The target is a DNA-binding MarR family transcriptional regulator from Bacillaceae.

Target sequence: MIYRELFKEYHAMHRPYMNMLNELLSKHQLFSSQWGIMRTLKLEGPKNIVEIASIFYIEKPSASNLVRKLAELGYVEAVQGKDKREKIIRLTQQGETVFTEVSETIDAFLSSIVEGISEEDQRTVISALETIRKNLLK

Starting antibody Fv, with its heavy chain (HC) and light chain (LC) each numbered sequentially: VH: QVQLVQSGAEVKKPGSSVKVSCKVSGGSIRILIINWVRQAPGQGLEWMGRIIVSKGKTNYAQKFQGRVTITADESTSTAYMELSSLRSEDTAVYYCARQDPLLILDIWGQGTMVTVSS VL: DIQMTQSPSSLSASVGDRVTITCQASQDILKIVNWYQHKPGKAPNLLISDATKLQTGVPSRFSGSGSGTHFTFTISSLQPEDIATYYCQHLSMVIGSTFGQGTKLEIK

Predicted structure:
């Protein structure tokens, strides 16, 4: 069955990919989950803890703990939202600088590991992965 | 394995330009980041700039901004560093080096001696 | 730009001695510091990355430590083949790179 080979290759690729990603992130004292939050805040703007938890499919206490760790690093801050009781999480200036540095590093890494894969083939893989994700979420 | 092979030594007059080449073998230059570093006699290593070949994006050290141009030709798998308005203090050995995503310069060319004299 | 101030500028020691070289960054650069050995007529050779990570094939007498703004490079027992100039370096995807001034190491 071809789909077994598909997922065999996914598993074989995933561990070395995550190992390298985590090594790159560790230069800035980050783990992949924390990086995900920083990317979301950069690309989608400030968010409260409920929104972060929802986006990452995690419980509120887990999201709060990740944000607290990022704040301890100086990469995010909590500010008062429209509702005085609501806290909005956003990147600090230091967080913006780290985001740019790490993004450039990751981009260089990603471009190197897709060497030999045409843009057409990459688009085909993107479409397949999107379909798989939709099937998992419904 | 990736190797970097540089062009030969050059003697130049003040006010002229020099263009040093760095040929990549054993891999594609397209996915590389190539840095240029020099060492003048009796001096330390000095970073000049780099190119992210896939993006055509360059960064230059402030000291060389306006005089240095770093390029790459994917069809010949060769990077270039051109330094203009040469002075005697530009006499140095010029190196190209591959930048790895882990923020290291892990593979170096053999160096190119450029002598600037009247 | 980040400045890397390396000390001492030169050092003379005997075979078997412990040698220490320091590097100070002008701002906090975490552990993003590399150490290179440069011998006359050769390209620079990477010995240590990330302040402490020994490169494959590099003898274990070489080591590094530090974080933030202070970094140390050590040769535990100096060998004749260790005659070289040693450099610390910081490298950034945004700013570029800076080398320390170098430490010329000689054997008595």

Every structure here, and every verdict on whether a change strengthens, weakens or preserves binding, comes from computation rather than measurement.

Is the LC Ile32Tyr/Val94Ala variant predicted to bind better than, worse than or the same as the starting design? Worse. In CDR-L1, Ile32 rests against target Lys27, and tyrosine extends that contact to Glu101 and His28, hydrogen bonding to the latter. In CDR-L3, alanine keeps Val94's backbone hydrogen bond to target Glu101 but loses its packing against Thr100 and Glu101. HC Pro101 and Leu102 also lose hydrophobic contacts, so the bulky ring may gain its reach at the expense of the overall fit.

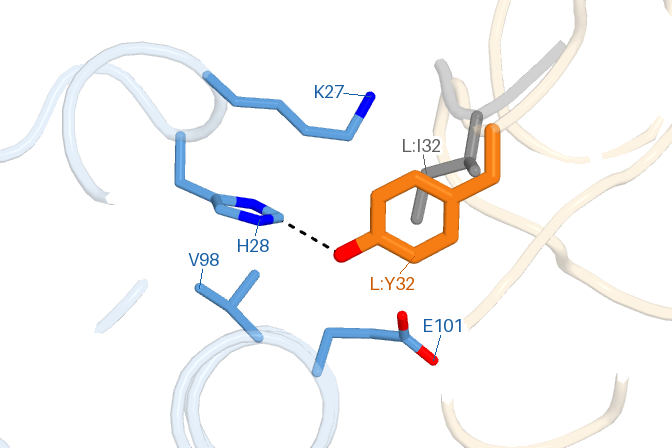
LC Ile32Tyr near target Lys27, His28 and Glu101, with the old binder laid onto the new pose, the old side chain gray, the new one orange and target residues blue. These views use one predicted model apiece and draw its polar contacts as dashes; the text goes by what most predictions agree on, which may be fewer bonds.

Does HC Ile31Pro/LC Val94Thr hurt predicted binding? No, it is essentially unchanged, and the starting design remains the running best. Proline in CDR-H1 meets target Ser112 and Glu115 just as isoleucine does. Threonine, shaped much like valine, keeps the Thr100 contact and the backbone bond to target Glu101, while trading packing against that glutamate for a hydrogen bond.

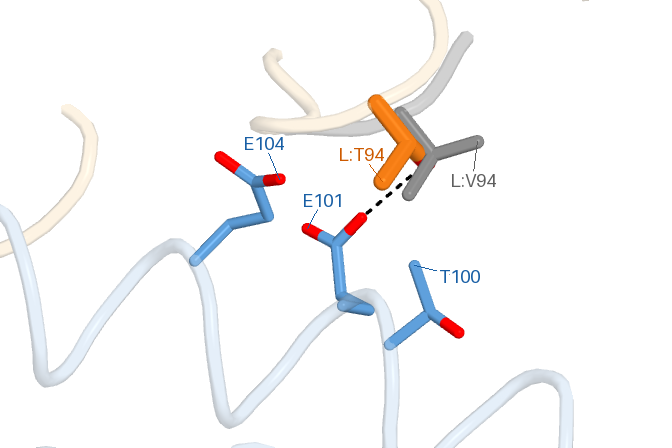
LC Val94Thr beside target Thr100, Glu101 and Glu104.

Does HC Ile31Asn/Leu102Arg favor or disfavor binding in the model? It favors binding and becomes the running best. Asn31 exchanges isoleucine's packing against target Ser112 and Glu115 for hydrogen bonding to Ser111. In CDR-H3, Arg102 gives up leucine's packing against target Leu24 and Lys27, but keeps Met20, Glu23 and the backbone bond to Lys27. A long, positively tipped side chain plausibly suits a methionine next to a glutamate, although no salt bridge appears and either replacement could supply the gain.

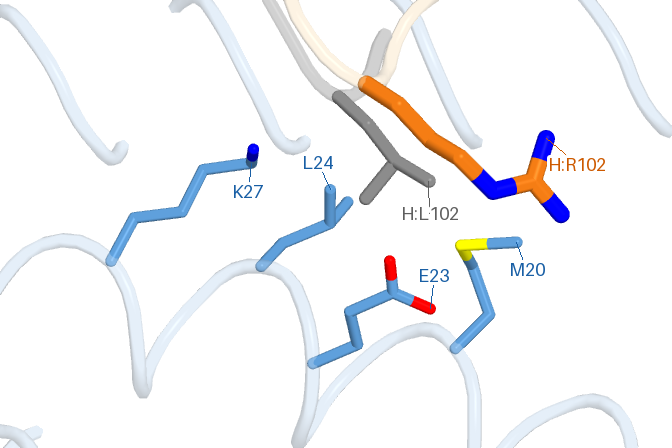
HC Leu102Arg among target Met20, Glu23, Leu24 and Lys27.

How is LC Asp50Ser/Ser92Ala expected to compare with the running best? It is far worse. Asp50 in CDR-L2 forms a salt bridge with target Lys27, despite lying near the like-charged Glu23, and Ser92 in CDR-L3 hydrogen bonds to target Glu101. The variant removes both the charge and the hydroxyl that make these links possible. It cannot be placed reliably on the target, so its new contacts are unknown.

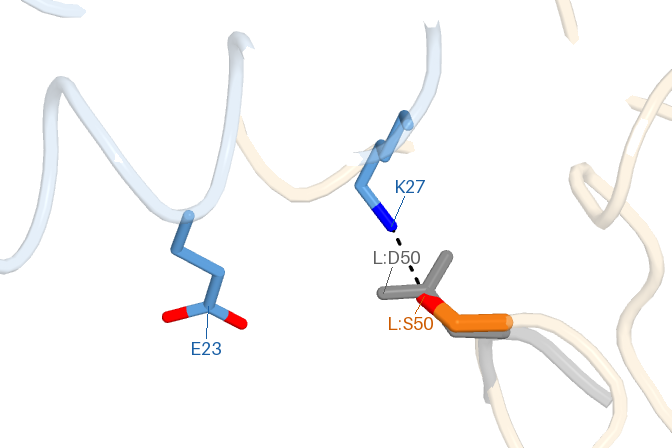
LC Asp50Ser with target Glu23 and Lys27.

Is HC Asn31Pro/LC Leu91Asn predicted to harm binding? No, binding stays about the same, and the running best stands. Proline loses asparagine's hydrogen bonding to target Ser111 and leans against Glu115 instead. In CDR-L3, Leu91 has no consistent contact, and asparagine only grazes target Glu101. The Ser111 interaction therefore seems dispensable, at least in this pairing.

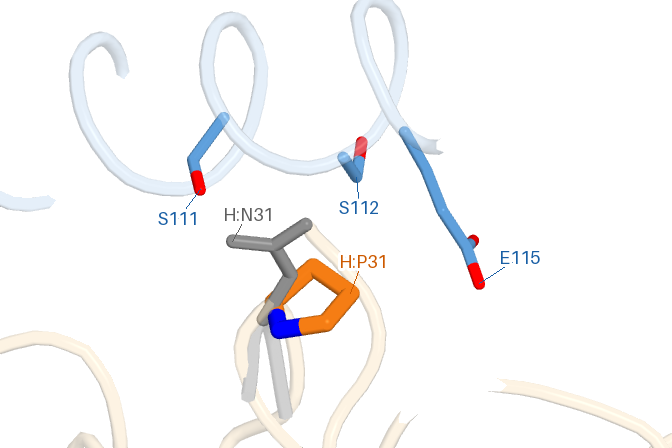
HC Asn31Pro near target Ser111, Ser112 and Glu115.

Do the predictions favor or disfavor HC Ser54Pro/LC Leu30Phe? They favor it, and both replacements join the running best. In CDR-L1, phenylalanine keeps leucine's contact with target His28 and also reaches Val98, which suggests that a broad hydrophobic ring covers this patch better. In CDR-H2, proline only skims target Ser111, as serine does, though it might help by stiffening the loop. The gain cannot be assigned to either alone, and it comes despite the loss of HC Lys57's salt bridge to target Glu104.

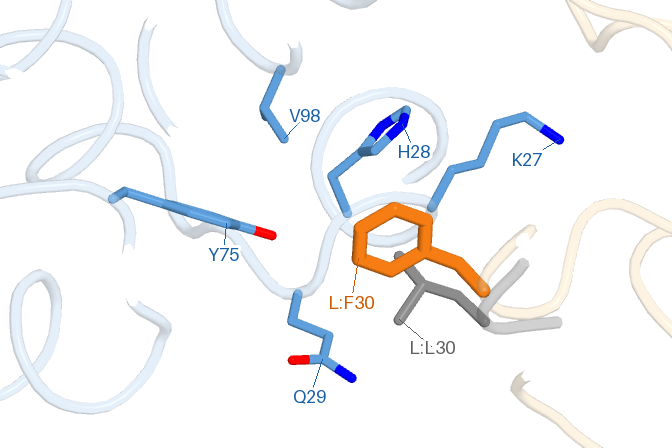
LC Leu30Phe with target His28, Tyr75 and Val98.

Is HC Pro101Tyr/LC Lys53Tyr better, worse or the same for predicted binding? Far worse. In CDR-H3, Pro101 sits against target Phe109, and tyrosine spreads further, onto Met20, Leu24, Ala108 and Ser112. In CDR-L2, however, Lys53's salt bridge to target Glu23 disappears with nothing lasting in its place, and HC Arg102 also loses touch with Glu23. The wider hydrophobic contact apparently cannot make up for leaving this acid without partners, or perhaps for losing proline's rigidity.

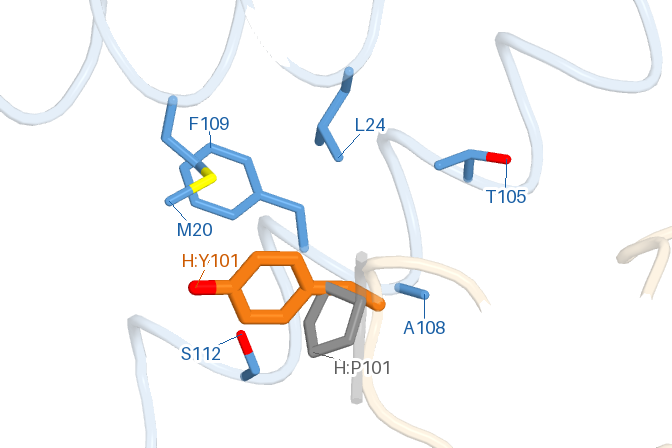
HC Pro101Tyr among target Met20, Leu24, Ala108, Phe109 and Ser112.

Does HC Ser28Tyr/LC Ile32Lys hurt binding in the model? Yes, it does. In CDR-H1, Ser28 only brushes target Glu115, whereas tyrosine lies against it and adds a backbone hydrogen bond. Lys32 hydrogen bonds to target His28 but abandons isoleucine's packing against Lys27, and LC Ser92 loses its bond to Glu101. A positive charge may be a poor substitute for a hydrocarbon next to the target's own lysine.

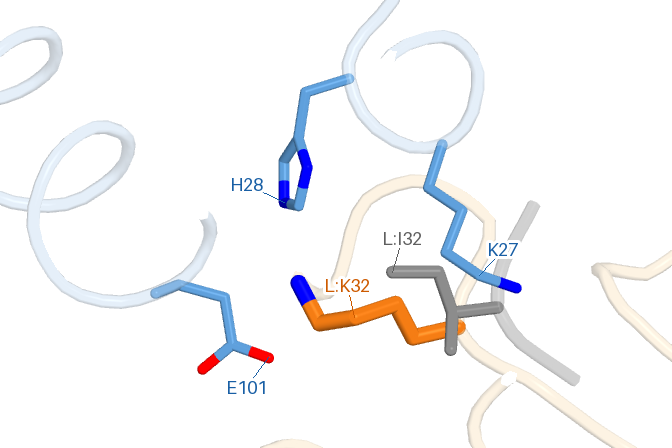
LC Ile32Lys near target Lys27, His28 and Glu101.

Is HC Pro101Leu/LC Ser92Asp expected to favor or disfavor binding? It strongly disfavors binding. Leucine retains proline's contact with target Phe109 and adds Ala108. Aspartate, though, puts a negative charge against target Glu101 where serine offers a hydrogen bond. Repulsion is a likely cause, although the loss of proline may also matter.

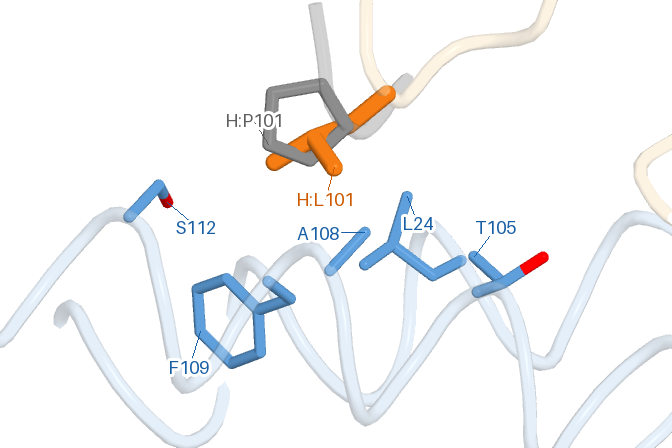
HC Pro101Leu near target Leu24, Ala108 and Phe109.

Would HC Asn31Asp/LC Phe30Tyr be predicted to beat, trail or match the running best? It trails. Aspartate loses asparagine's packing and hydrogen bonds at target Ser111 and settles against Glu115. Tyrosine keeps phenylalanine's contacts with target His28 and Val98 and adds a hydrogen bond to Gln94. Since proline at HC 31 also forgoes Ser111 without an evident penalty, the acid beside Glu115 is a likelier problem than the missing bonds, though tyrosine is not cleared.

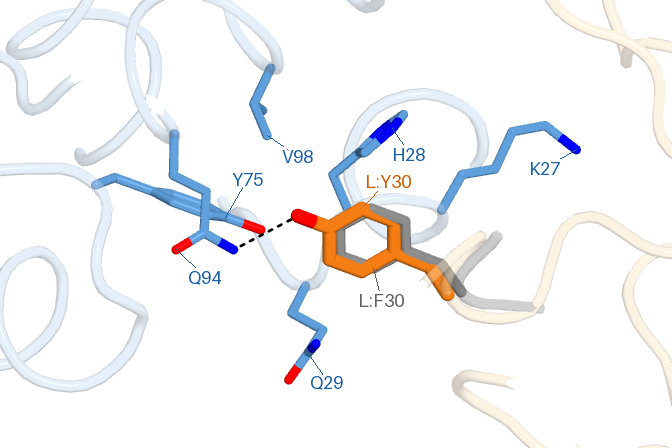
LC Phe30Tyr with target His28, Gln94 and Val98.

Does HC Pro54Asn/LC Met93Tyr weaken predicted binding? Yes, it weakens it. Asn54, like proline, hardly meets target Ser111. In CDR-L3, tyrosine keeps methionine's backbone bond to target Glu101 and its packing against Glu104 and Thr105, and adds packing against Glu101 and Ala108. Elsewhere, HC Lys57 regains its salt bridge, HC Asn31 switches from target Ser111 to Glu115, and HC Leu103 leaves Lys27. These mixed changes do not clearly explain the decline.

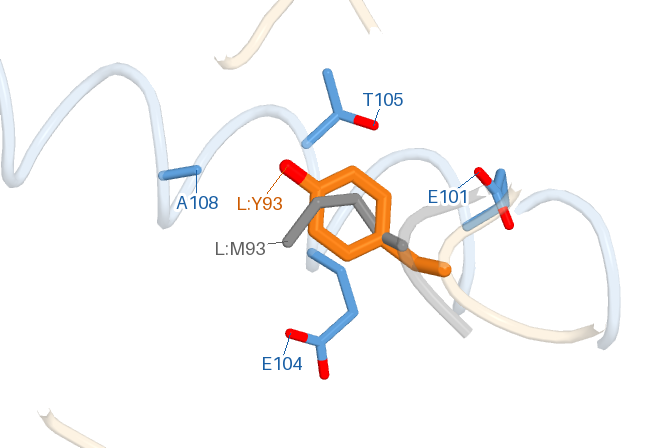
LC Met93Tyr along target Glu101, Glu104, Thr105 and Ala108.

Does the model favor or disfavor HC Arg102Thr/LC Phe30His? It disfavors the variant by a wide margin. Threonine keeps the contact with target Met20 and the backbone bond to Lys27, but no longer reaches Glu23 as arginine does. Histidine loses phenylalanine's hold on target His28 and Val98, making only glancing contact around His28. Both side chains seem too small to cover their patches.

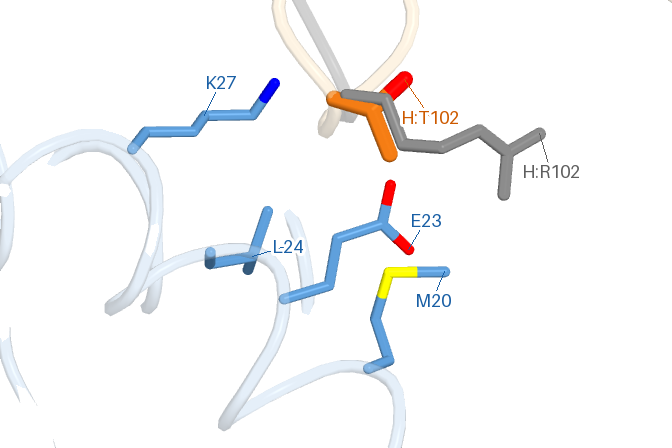
HC Arg102Thr among target Met20, Glu23, Leu24 and Lys27.

Where does HC Lys55His/LC Ile32Glu stand against the running best in predicted binding? It is far worse. In CDR-H2, Lys55 forms salt bridges with target Glu104 and Asp107, while the mostly neutral histidine manages only a hydrogen bond to Asp107. Glu32 keeps isoleucine's Lys27 contact and bonds to target His28, but presses its charge close to Glu101, which loses its bond to LC Ser92. Both replacements probably worsen the charge match with this acidic helix.

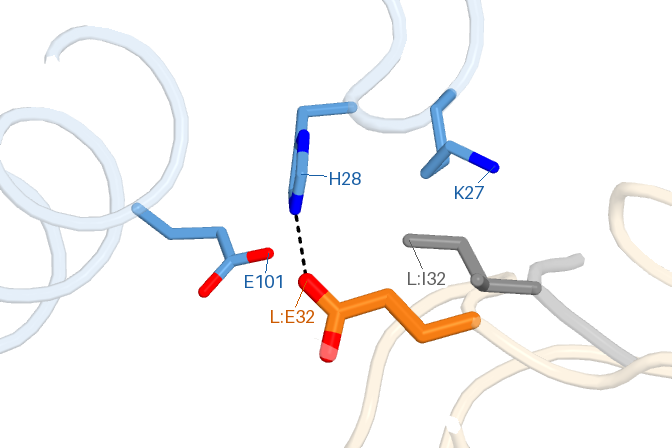
LC Ile32Glu near target Lys27, His28 and Glu101.

Is LC Lys53Trp/Ser92Pro expected to hurt binding? Yes, it hurts. Tryptophan forfeits lysine's salt bridge to target Glu23 and finds no stable contact of its own. Proline, which cannot donate a hydrogen bond as serine does, only grazes target Glu101. Each glutamate loses a polar partner, which likely accounts for the drop.

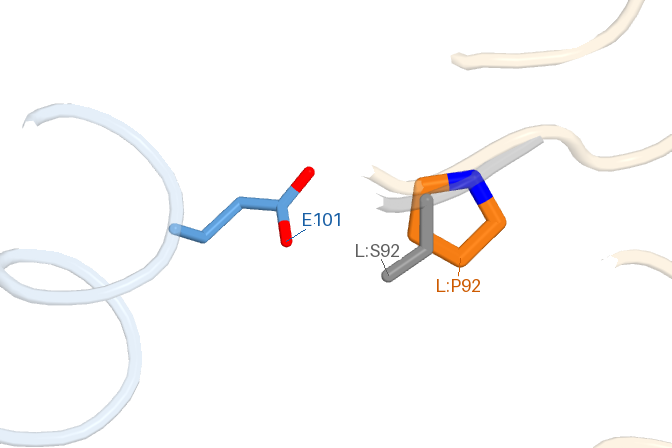
LC Ser92Pro beside target Glu101.

Does LC Ile32Val/Met93Ser work for or against predicted binding? Against it. Valine, one carbon shorter than isoleucine, loosens the packing against target Lys27 to a light touch. Serine preserves methionine's contacts with target Glu101, Glu104 and Thr105, and adds a hydrogen bond to Thr105. That bond, even with extra contacts from LC Phe30 and Val94, may not repay the lost hydrophobic bulk.

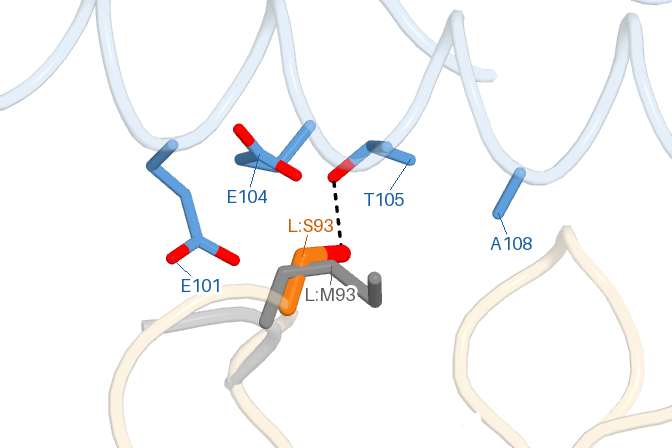
LC Met93Ser along target Glu101, Glu104, Thr105 and Ala108.

Is LC Ser92His/Met93Trp predicted to be better than, worse than or the same as the running best? Far worse. Ser92 and Met93 lie close against the target helix bearing Glu101, Glu104 and Thr105, and both hydrogen bond to Glu101. Adjacent bulky rings might crowd that fit, but the variant yields no trustworthy binding arrangement in which to check.

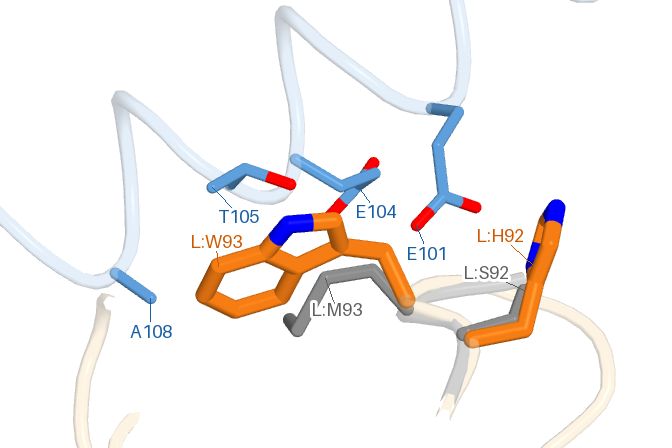
LC Ser92His/Met93Trp laid onto the earlier design's pose, with target Glu101, Glu104, Thr105 and Ala108.

Does HC Pro54His/Leu103Ser hurt modelled binding? Yes, severely. Where proline only skims target Ser111, histidine lies against it and hydrogen bonds to both it and Asp107. In CDR-H3, however, serine loses most of Leu103's contact with target Lys27, and LC Ile32 also slips off that lysine. Uncovering the hydrocarbon stem of Lys27 plausibly outweighs the new bonds, though removing proline may contribute.

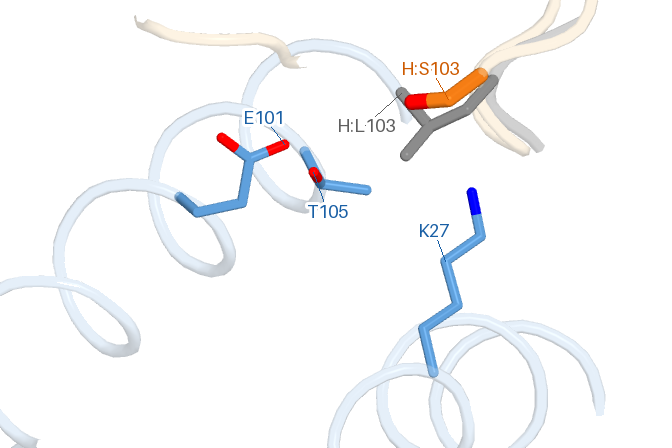
HC Leu103Ser with target Lys27, Glu101 and Thr105.

The overall best design carries HC Ile31Asn/Ser54Pro/Leu102Arg and LC Leu30Phe. It has a confidently modelled interface and is predicted to bind far better than the starting design.

Final sequence: VH: QVQLVQSGAEVKKPGSSVKVSCKVSGGSIRNLIINWVRQAPGQGLEWMGRIIVPKGKTNYAQKFQGRVTITADESTSTAYMELSSLRSEDTAVYYCARQDPRLILDIWGQGTMVTVSS VL: DIQMTQSPSSLSASVGDRVTITCQASQDIFKIVNWYQHKPGKAPNLLISDATKLQTGVPSRFSGSGSGTHFTFTISSLQPEDIATYYCQHLSMVIGSTFGQGTKLEIK

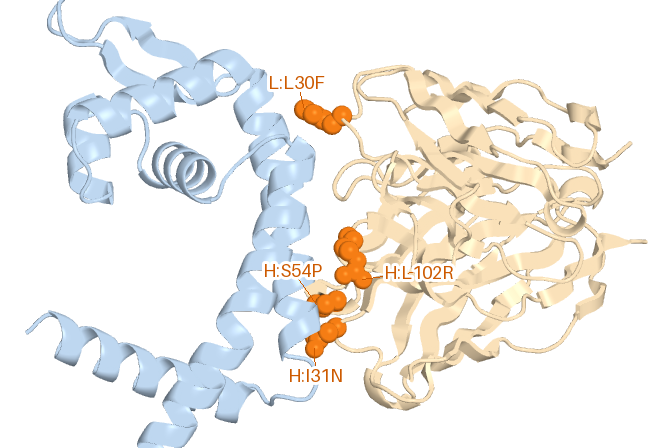
The whole final complex, with the target pale blue, the binder pale orange and side chains that differ from the start as orange spheres.

Because the replacements come in pairs, what this target wants has to be inferred from patterns. Around target Lys27, the predictions favor an acid at LC 50, medium-sized hydrophobic side chains at LC Ile32 and HC Leu103, and a backbone hydrogen bond from HC 102. They favor positive residues facing the target's acids: LC Lys53 and the long HC Arg102 at Glu23, and HC Lys55 at Glu104 and Asp107.

At target Glu101, they favor the small hydrogen bond donor LC Ser92, backed by backbone bonds from LC Met93 and Val94, with threonine apparently tolerated at 94. LC Phe30 suits target His28 and Val98, and the compact HC Pro101 suits Phe109. At the edge near target Ser111, the predictions favor proline at HC 54 and a neutral residue, asparagine or proline, at HC 31.

They disfavor acids beside target Glu101 or Glu115, rings in place of the salt-bridging lysines, and shrinking the side chains that cover Lys27. Extra packing or hydrogen bonds rarely improve the prediction when these core interactions are given up.